# Exploring a minibinder's interface with an Anderseniella DUF3305 protein

The target, a DUF3305 domain-containing protein from an unclassified Anderseniella: MSEGNSIHLSLVYERMASSHPWLDWEWSVRGMMPVADADINSAPRLLERSDQAVRWLGEPSRLDLHRTDLDAYVYNLTSPQPSVYTVAHELDDPVADGLIWKTHLVTMSSYEAEEYMSGDDALIGKLVMQDDVREWLEAFVALHYKDSTFKKRRRDKLDTEEYKFGQESLLELRRRMLASGKPEGELH

The starting binder, 63 residues long: SEEARIATLARILIYAILRGRQENIFRLIFSLSDEQLEGVHDYLENMPDPEDREAFRRWLASQ

Predicted structure:
């Protein structure tokens, strides 16, 4: 696991026969593989060919973390299934015996990926965040959560240091909210 | 370790509280096991920075 702000990886692209009557093929992003330093300039390559599917390893790409995206990262981490988002653009000419996709973007920000989800001719991937990637993102957020760009409201002078023994725990709060039927976000 | 994970989760939660991101706060709270949530609560009550402890208590009291 990288301790810096970026890691190198390659996406696994898959082609299968299409279930849609107007298309010969369906494409998807099936996974990602870390890339060793010696291999960061590798060309795309065919991984396997079977009767059911053809798979390629795309060219190495970078996944970067940015301090300005902490809100997006927390949104991702708190989702039901934290994910890595990918965007690929179609090549003019196939490479590696049939791959038509070039990796454009790999990001932990769903907001960044959303800009491409309504577009034509892009292949969008959503990959379940593996434990080591999730831990990396969590550590990044934890390291930077006190960024000087935070706007705090501590100048309100409201004092909530009152009797601690009467204060509800987080677990008790969650149980109360489930019992009351109030949905998440109702607390405007 | 689990203790390190609890500390990391607690820092993510206090970040969401400091930013006023109510949806993210509750999404995290509802994603945790009972044991994790108890650990996060204890960690937040004992964070070294008194401003973080006060922000947590104020937010919690307002719910």
């Amino acid at each position: 696991m990288s301790e810096g702000n970026s890691i190198h990886l390659s996406l696994v692209y898959e082609r299968m026969a299409s279930s849609h009557p107007w298309l010969d093929w369906e494409w998807s992003v099936r996974g990602m593989m870390p890339v060793a330093d010696a291999d960061i300039n590798s060309a795309p390559r065919l991984l396997e060919r079977s009767d059911q599917a053809v798979r390629w390893l795309g060219e190495p790409s970078r996944l970067d973390l940015h301090r300005t995206d902490l809100d997006a990262y927390v949104y991702n981490l708190t989702s039901p299934q934290p994910s890595v988002y990918t965007v690929a653009h179609e090549l003019d000419d196939p490479v590696a015996d049939g791959l038509i996709w070039k990796t454009h973007l790999v990001t932990m920000s769903s907001y960044e990926a959303e800009e491409y989800m309504s577009g034509d001719d892009a292949l969008i991937g959503k990959l379940v965040m593996q434990d080591d990637v999730r831990e990396w993102l969590e550590a990044f957020v934890a390291l930077h959560y006190k960024d000087s760009t935070f706007k705090k409201r501590r100048r309100d002078k409201l004092d909530t240091e009152e009797y601690k023994f009467g204060q509800e725990s987080l677990l008790e709060l969650r149980r109360r909210m489930l019992a009351s039927g109030k949905p998440e976000g109702e607390l405007h | 370790s689990e203790e390190a994970r609890i500390a990391t989760l607690a820092r993510i939660l206090i970040y969401a509280i400091l930013r006023g991101r109510q949806e993210n706060i509750f999404r995290l709270i509802f994603s945790l096991s009972d044991e994790q949530l108890e650990g996060v609560h204890d960690y937040l009550e004992n964070m070294p920075d008194p401003e973080d402890r006060e922000a947590f208590r104020r937010w919690l009291a307002s719910q």

The site has two main patches. One, around target D71, V74, E138 and Y145, meets the binder's first helix and the start of its second. The other, around target L170, L171 and R174, meets helices 2 to 4.

All structures and outcomes here come from computation, not experiment. Each design is built on and compared with the best so far, the working design.

## L to A at position 37

Binder L37, in helix 3, rests against target L170, L171 and R174. How does alanine change binding?

It is predicted to leave binding as is, so the working design stands. A37 reaches only L171, but binder I29 and V40 now touch L170, which may compensate.

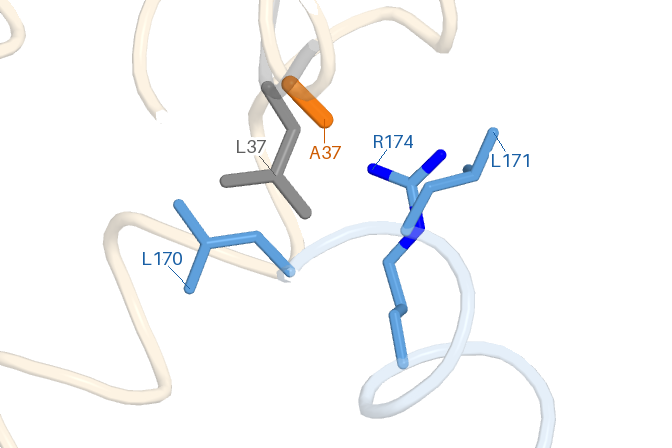
L to A at position 37 beside target L170, L171 and R174, with the old side chain gray, the new one orange and target residues blue. Only one of the repeated predictions is pictured each time, with dashes for its possible hydrogen bonds; some don't hold up in repeat predictions, and the text doesn't count them.

## L to E at position 18, R to Y at position 27

Binder L18, in helix 1, touches target F150. R27, in helix 2, lies against target Y75, T78 and S79 and hydrogen-bonds to T78's backbone. Does this pair of mutations bind better or worse?

Neither: predicted binding is about the same, and the pair is dropped. E18 forms a salt bridge with target K151, while Y27 loses the hydrogen bond and settles on target S79 and P80. Gains and losses may cancel.

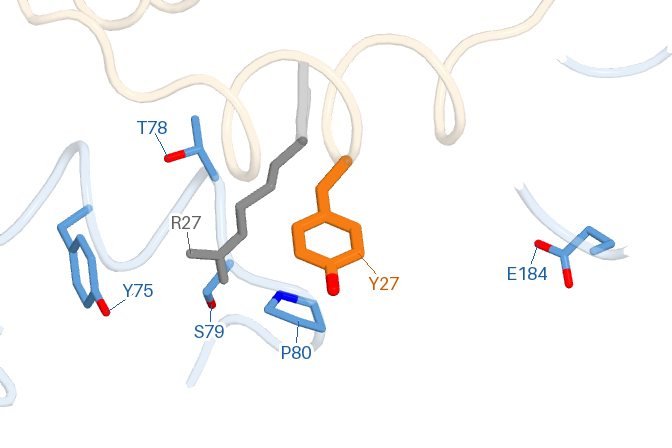
R to Y at position 27, with target Y75, T78, S79 and P80.

## D to E at position 34

Binder D34, in helix 3, touches target L171 and forms salt bridges with target R174 and R175. Is a longer acid a gain or a loss?

Seemingly a wash in the model, so aspartate stays. E34 keeps L171 and the R175 bridge but loses R174. Retaining a negative charge near these arginines may be enough.

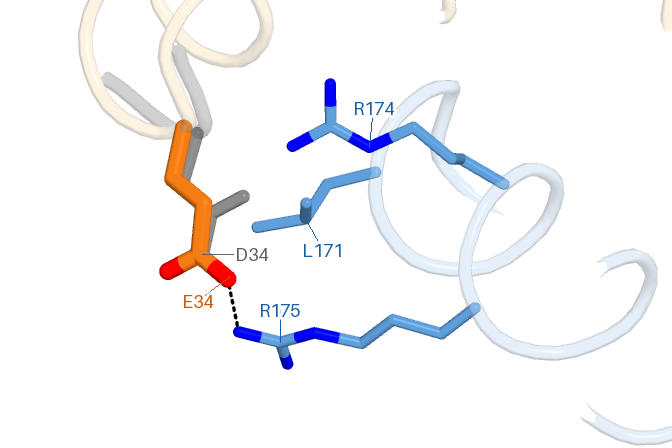
D to E at position 34, with target L171, R174 and R175.

## T to S at position 8, F to M at position 30

Binder T8, in helix 1, contacts target E138 and A142. F30, in helix 2, sits against target R174, M177 and L178. What do these mutations do to binding?

They boost predicted binding, and both enter the working design. S8 only grazes E138, and M30 keeps R174 and L178. Flexible methionine may fit more comfortably than a rigid ring, but the contacts show no clear gain, and neither mutation can be credited alone.

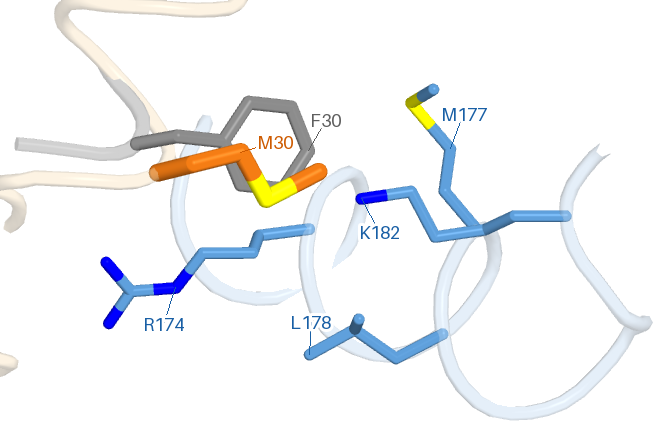
F to M at position 30, with target R174, M177 and L178.

## R to Q at position 19, R to M at position 58

Binder R19, in helix 1, forms a salt bridge with target D71 and leans on target F150. R58, in helix 4, brushes target L158. Better or worse without these arginines?

Worse; predicted binding drops, and both arginines stay. Q19 only skims target Y145 and S148, and M58 has no lasting contact. Giving up both D71 and F150 could explain the drop, though position 58 may contribute.

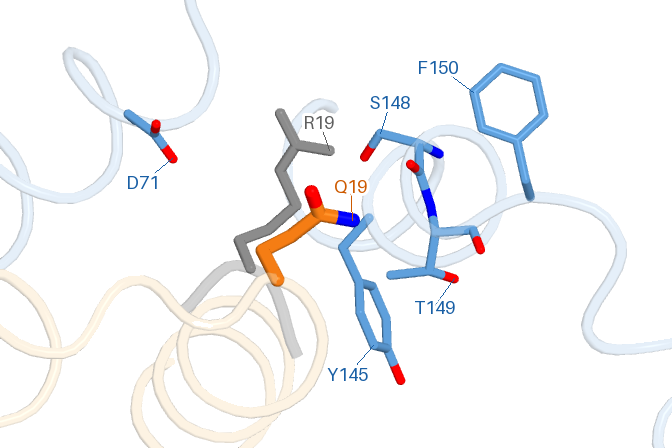
R to Q at position 19, with target D71, Y145, S148 and F150.

## L to I at position 13

Binder L13, in helix 1, makes only glancing contact with target L170. Is its isomer a gain or a loss?

A loss, the prediction suggests, so leucine stays. I13 has no steady target contact, while binder R27 loses target S79 and binder L60 loses target L173. Isoleucine branches close to the backbone and may disturb how the helices sit together.

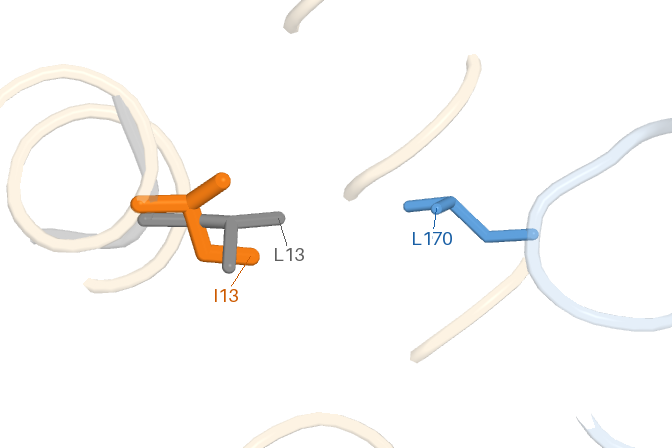
L to I at position 13, with target L170.

## L to Q at position 18, H to Q at position 41

Binder L18 touches target F150. H41, in helix 3, contacts target S169 and L170 and hydrogen-bonds to L170's backbone. How do two glutamines change binding?

They are predicted to boost it, and both are carried forward. Q18 makes no steady target contact, while Q41 preserves histidine's contacts. Its amide may form the hydrogen bond with better geometry, but the effects of the two mutations cannot be separated.

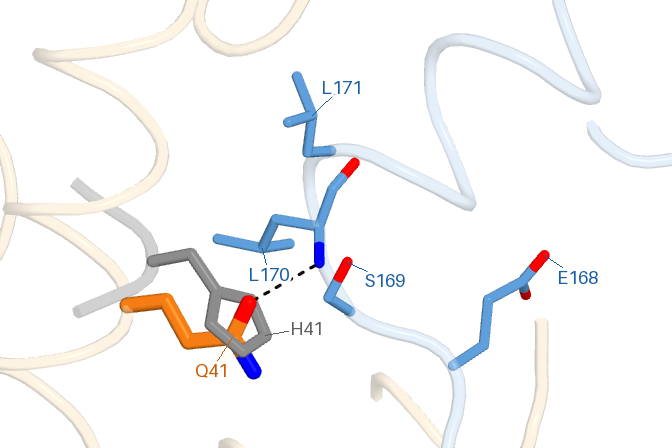
H to Q at position 41, with target E168, S169, L170 and L171.

## I to A at position 25

Binder I25, in helix 2, has no steady contact with the target. Would an alanine version bind better or worse?

Better; predicted binding improves, and A25 joins the working design. It stays clear of the target too, but binder I29 gains target L170 and binder L60 gains target E168. A small, helix-friendly residue may let the binder settle more closely.

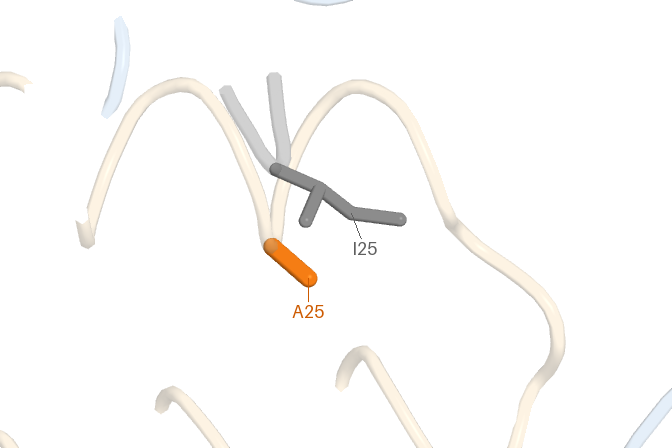
I to A at position 25, with no target residue near enough to draw.

## R to N at position 19, S to A at position 62

Binder R19 pairs with target D71 and here also hydrogen-bonds to the backbone of target F150, which it rests on. S62, late in helix 4, has no lasting target contact. Is changing both a gain or a loss?

Seemingly neither in the model, and the working design stands. N19 loses the salt bridge but keeps the backbone bond and touches target T149; A62 stays off the target. Holding this loop, which Q19 barely did, may make the bridge dispensable.

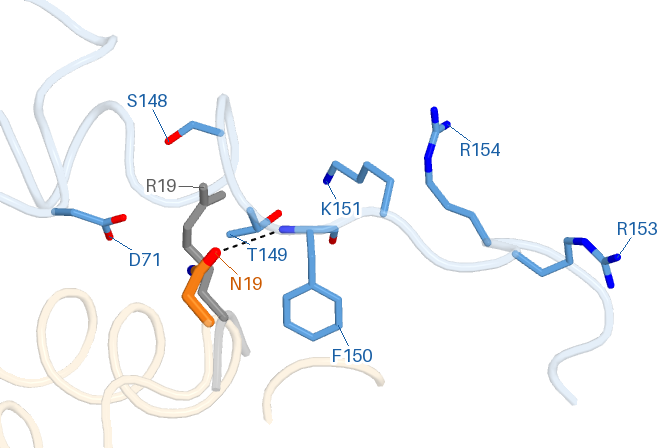
R to N at position 19, with target D71, T149 and F150.

## I to V at position 12, S to P at position 62

Binder I12, in helix 1, nestles among target V74, E138 and V141, while S62 is off the interface. What does this pair do to binding?

It sharply erodes predicted binding and is discarded. No reliable bound structure emerges, so the new contacts are unknown. Valine could underfill a hydrophobic spot, and proline could distort the end of helix 4; either or both may be responsible.

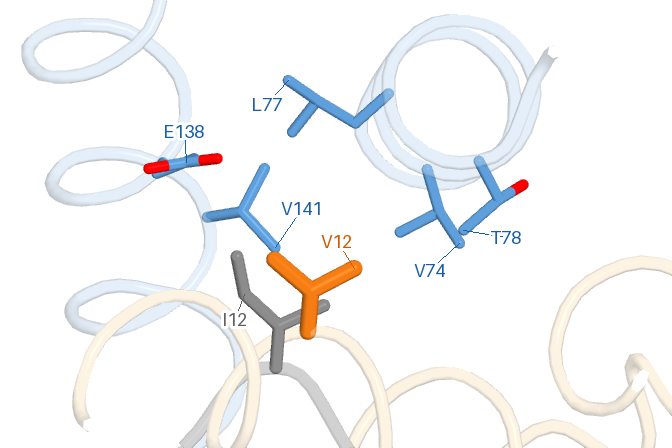
I to V at position 12, with target V74, E138 and V141.

## L to I at position 28, E to R at position 54

Binder L28, in helix 2, grazes target T78, and E54, in helix 4, grazes target Y163. Does this variant bind better or worse?

Worse; computed binding falls, and neither mutation is kept. I28 contacts target V74, while R54 finds no steady partner. Binder I12 shifts from V74 toward target A142 and Y145, and binder R11 loses its packing there, suggesting that helix 1 is displaced.

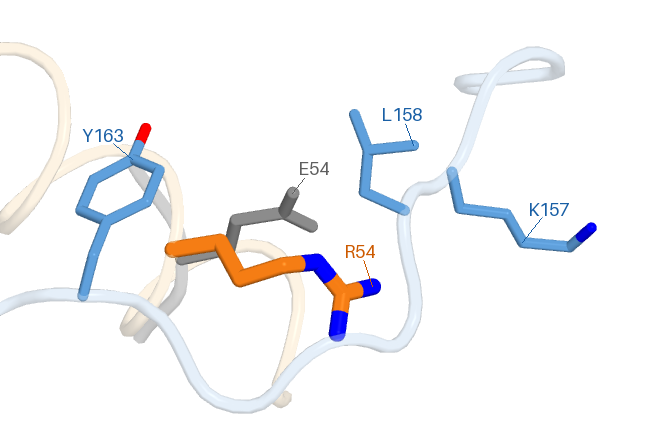
E to R at position 54, with target K157, L158 and Y163.

## M to H at position 30

Binder M30 lies against target R174, L178 and E184. Is histidine a gain or a loss?

Apparently a wash for predicted binding, so methionine stays. H30 only brushes R174 and L178, which suggests that tight packing here is not essential.

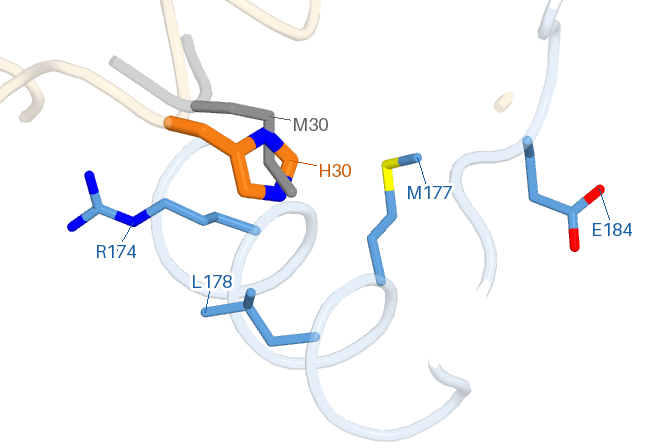
M to H at position 30, with target R174, M177, L178 and E184.

## A to G at position 61

Binder A61, near the end of helix 4, just reaches target Y163. How does removing its methyl group change binding?

Modelled binding stays as is, and alanine remains. G61 lightly touches target Q167 instead. This peripheral position probably contributes little with either residue.

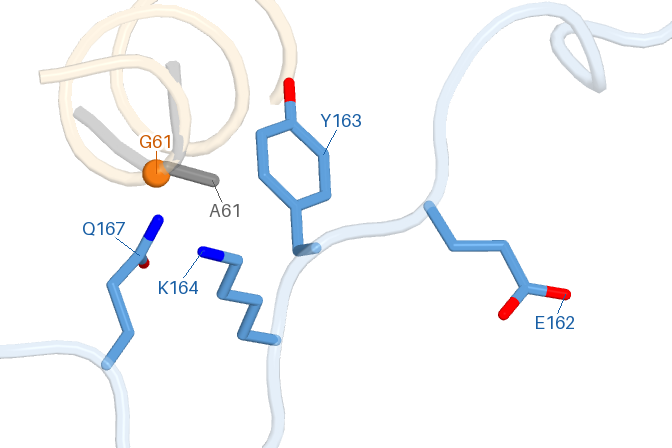
A to G at position 61, with target Y163 and Q167.

## L to M at position 37

Binder L37 still sits against target L170, L171 and R174. Better or worse with methionine?

Far worse; predicted binding drops steeply, and leucine stays. M37 touches the same residues, and binder L13 gains L170, so the contacts do not explain the fall. Since alanine was tolerated earlier, the longer chain may fit poorly.

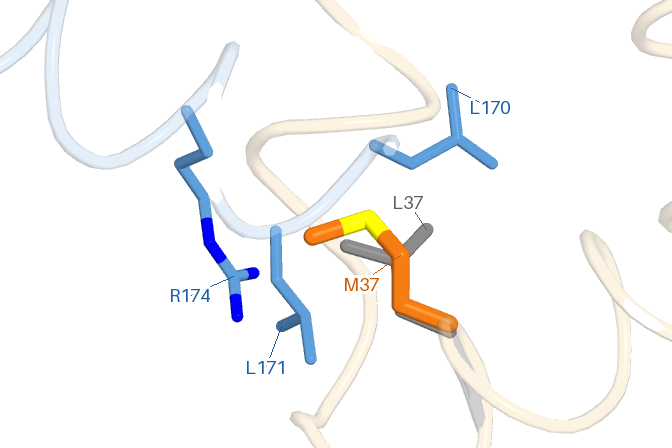
L to M at position 37, with target L170, L171 and R174.

## R to M at position 21

Binder R21, in the loop between helices 1 and 2, forms a salt bridge with target D71. Is an uncharged side chain a gain or a loss?

Seemingly a gain in the model, and M21 enters the working design. It packs against D71 and target V74, while binder N24 leaves V74 and hydrogen-bonds to target T78. Covering the hydrophobic valine may be worth more than the bridge, especially as binder R19 still pairs with D71.

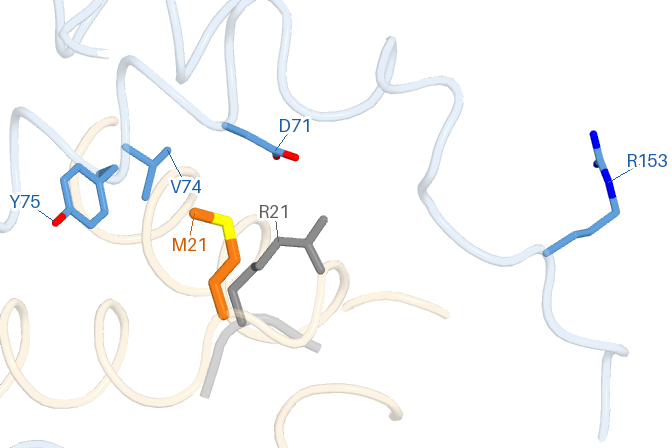
R to M at position 21, with target D71, V74 and Y75.

## R to K at position 57

Binder R57, in helix 4, hydrogen-bonds through its backbone to target Q167. What does lysine do to binding?

It leaves predicted binding as is, so arginine stays. K57 only skims target Y163 and Q167. The hydrogen bond is no longer seen, suggesting that it contributes little.

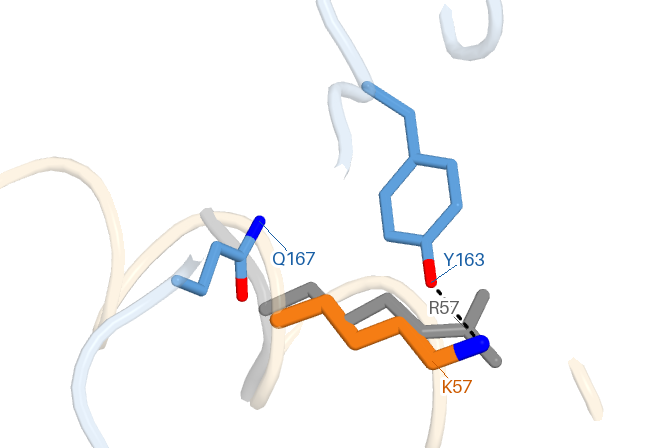
R to K at position 57, with target Y163 and Q167.

## R to E at position 11

Binder R11, in helix 1, lies along target A142 and Y145 and hydrogen-bonds to A142's backbone. Better or worse with the charge reversed?

Worse; binding is predicted to drop, and arginine remains. E11 forms a salt bridge with target K146 but loses Y145 and the hydrogen bond. Binder M47 also leaves Y145, and binder D49 stops packing against K146. The new bridge may merely compete for a lysine that already has acidic partners.

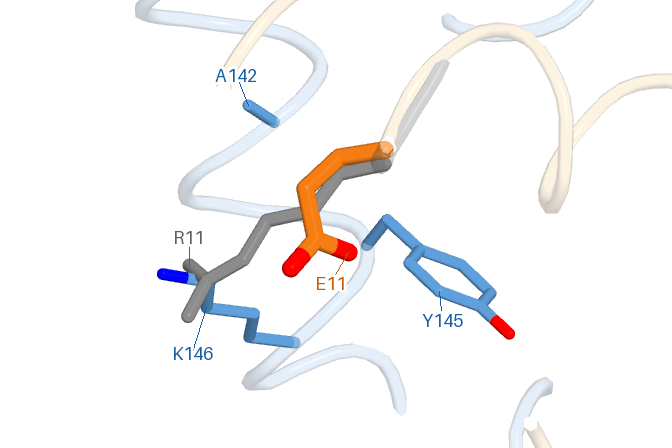
R to E at position 11, with target A142, Y145 and K146.

## L to N at position 9

Binder L9, in helix 1, makes slight contact with target E138. Is asparagine a gain or a loss?

A predicted loss, so leucine stays. N9 grazes E138 just as lightly, so its contacts explain little. Asparagine is polar and a poor helix former, and may weaken the binder's own fold.

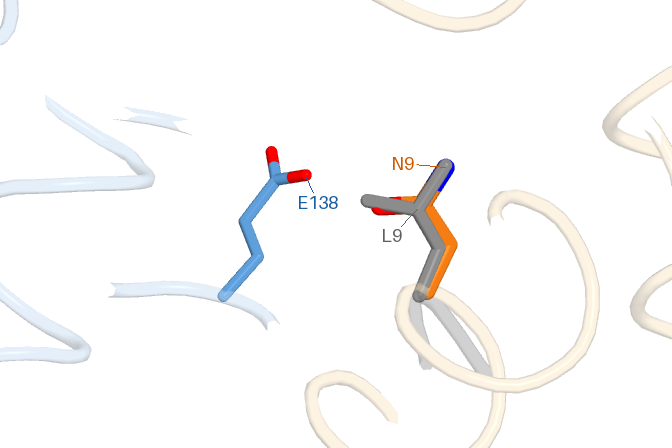
L to N at position 9, with target E138.

## The resulting design

The best design overall: SEEARIASLARILIYAIQRGMQENAFRLIMSLSDEQLEGVQDYLENMPDPEDREAFRRWLASQ

It carries T to S at position 8, L to Q at 18, R to M at 21, I to A at 25, F to M at 30 and H to Q at 41. Its modelled interface is confident, and it is predicted to bind far better than the start.

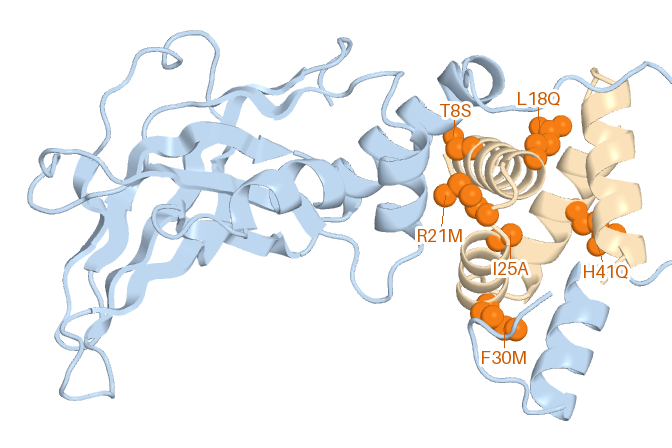
The final complex, with the target pale blue, the binder pale orange and side chains that differ from the start as orange spheres.

## What this target wants

On the first patch, the predictions favor hydrophobic cover for target V74, supplied by binder I12, Y15 and M21. They favor arginine at binder position 11, along target A142 and Y145, and a residue at 19 that engages the target's F150 loop. Binder D49 and D52 supply acidic partners for target K146.

On the second patch, they favor binder I29 and L37 against target L170 and R174, an acid at 34 near the target's arginines, and a hydrogen-bond donor at 41 for L170's backbone. Binder position 30 is more forgiving, and a small residue suits 25.

The predictions argue against methionine at 37, glutamate at 11, asparagine at 9 and isoleucine at 13. They also disfavor V12 with P62, Q19 with M58, and I28 with R54, though only as pairs. Here, modelled binding appears to depend more on fit, including at positions that hardly meet the target, than on adding salt bridges.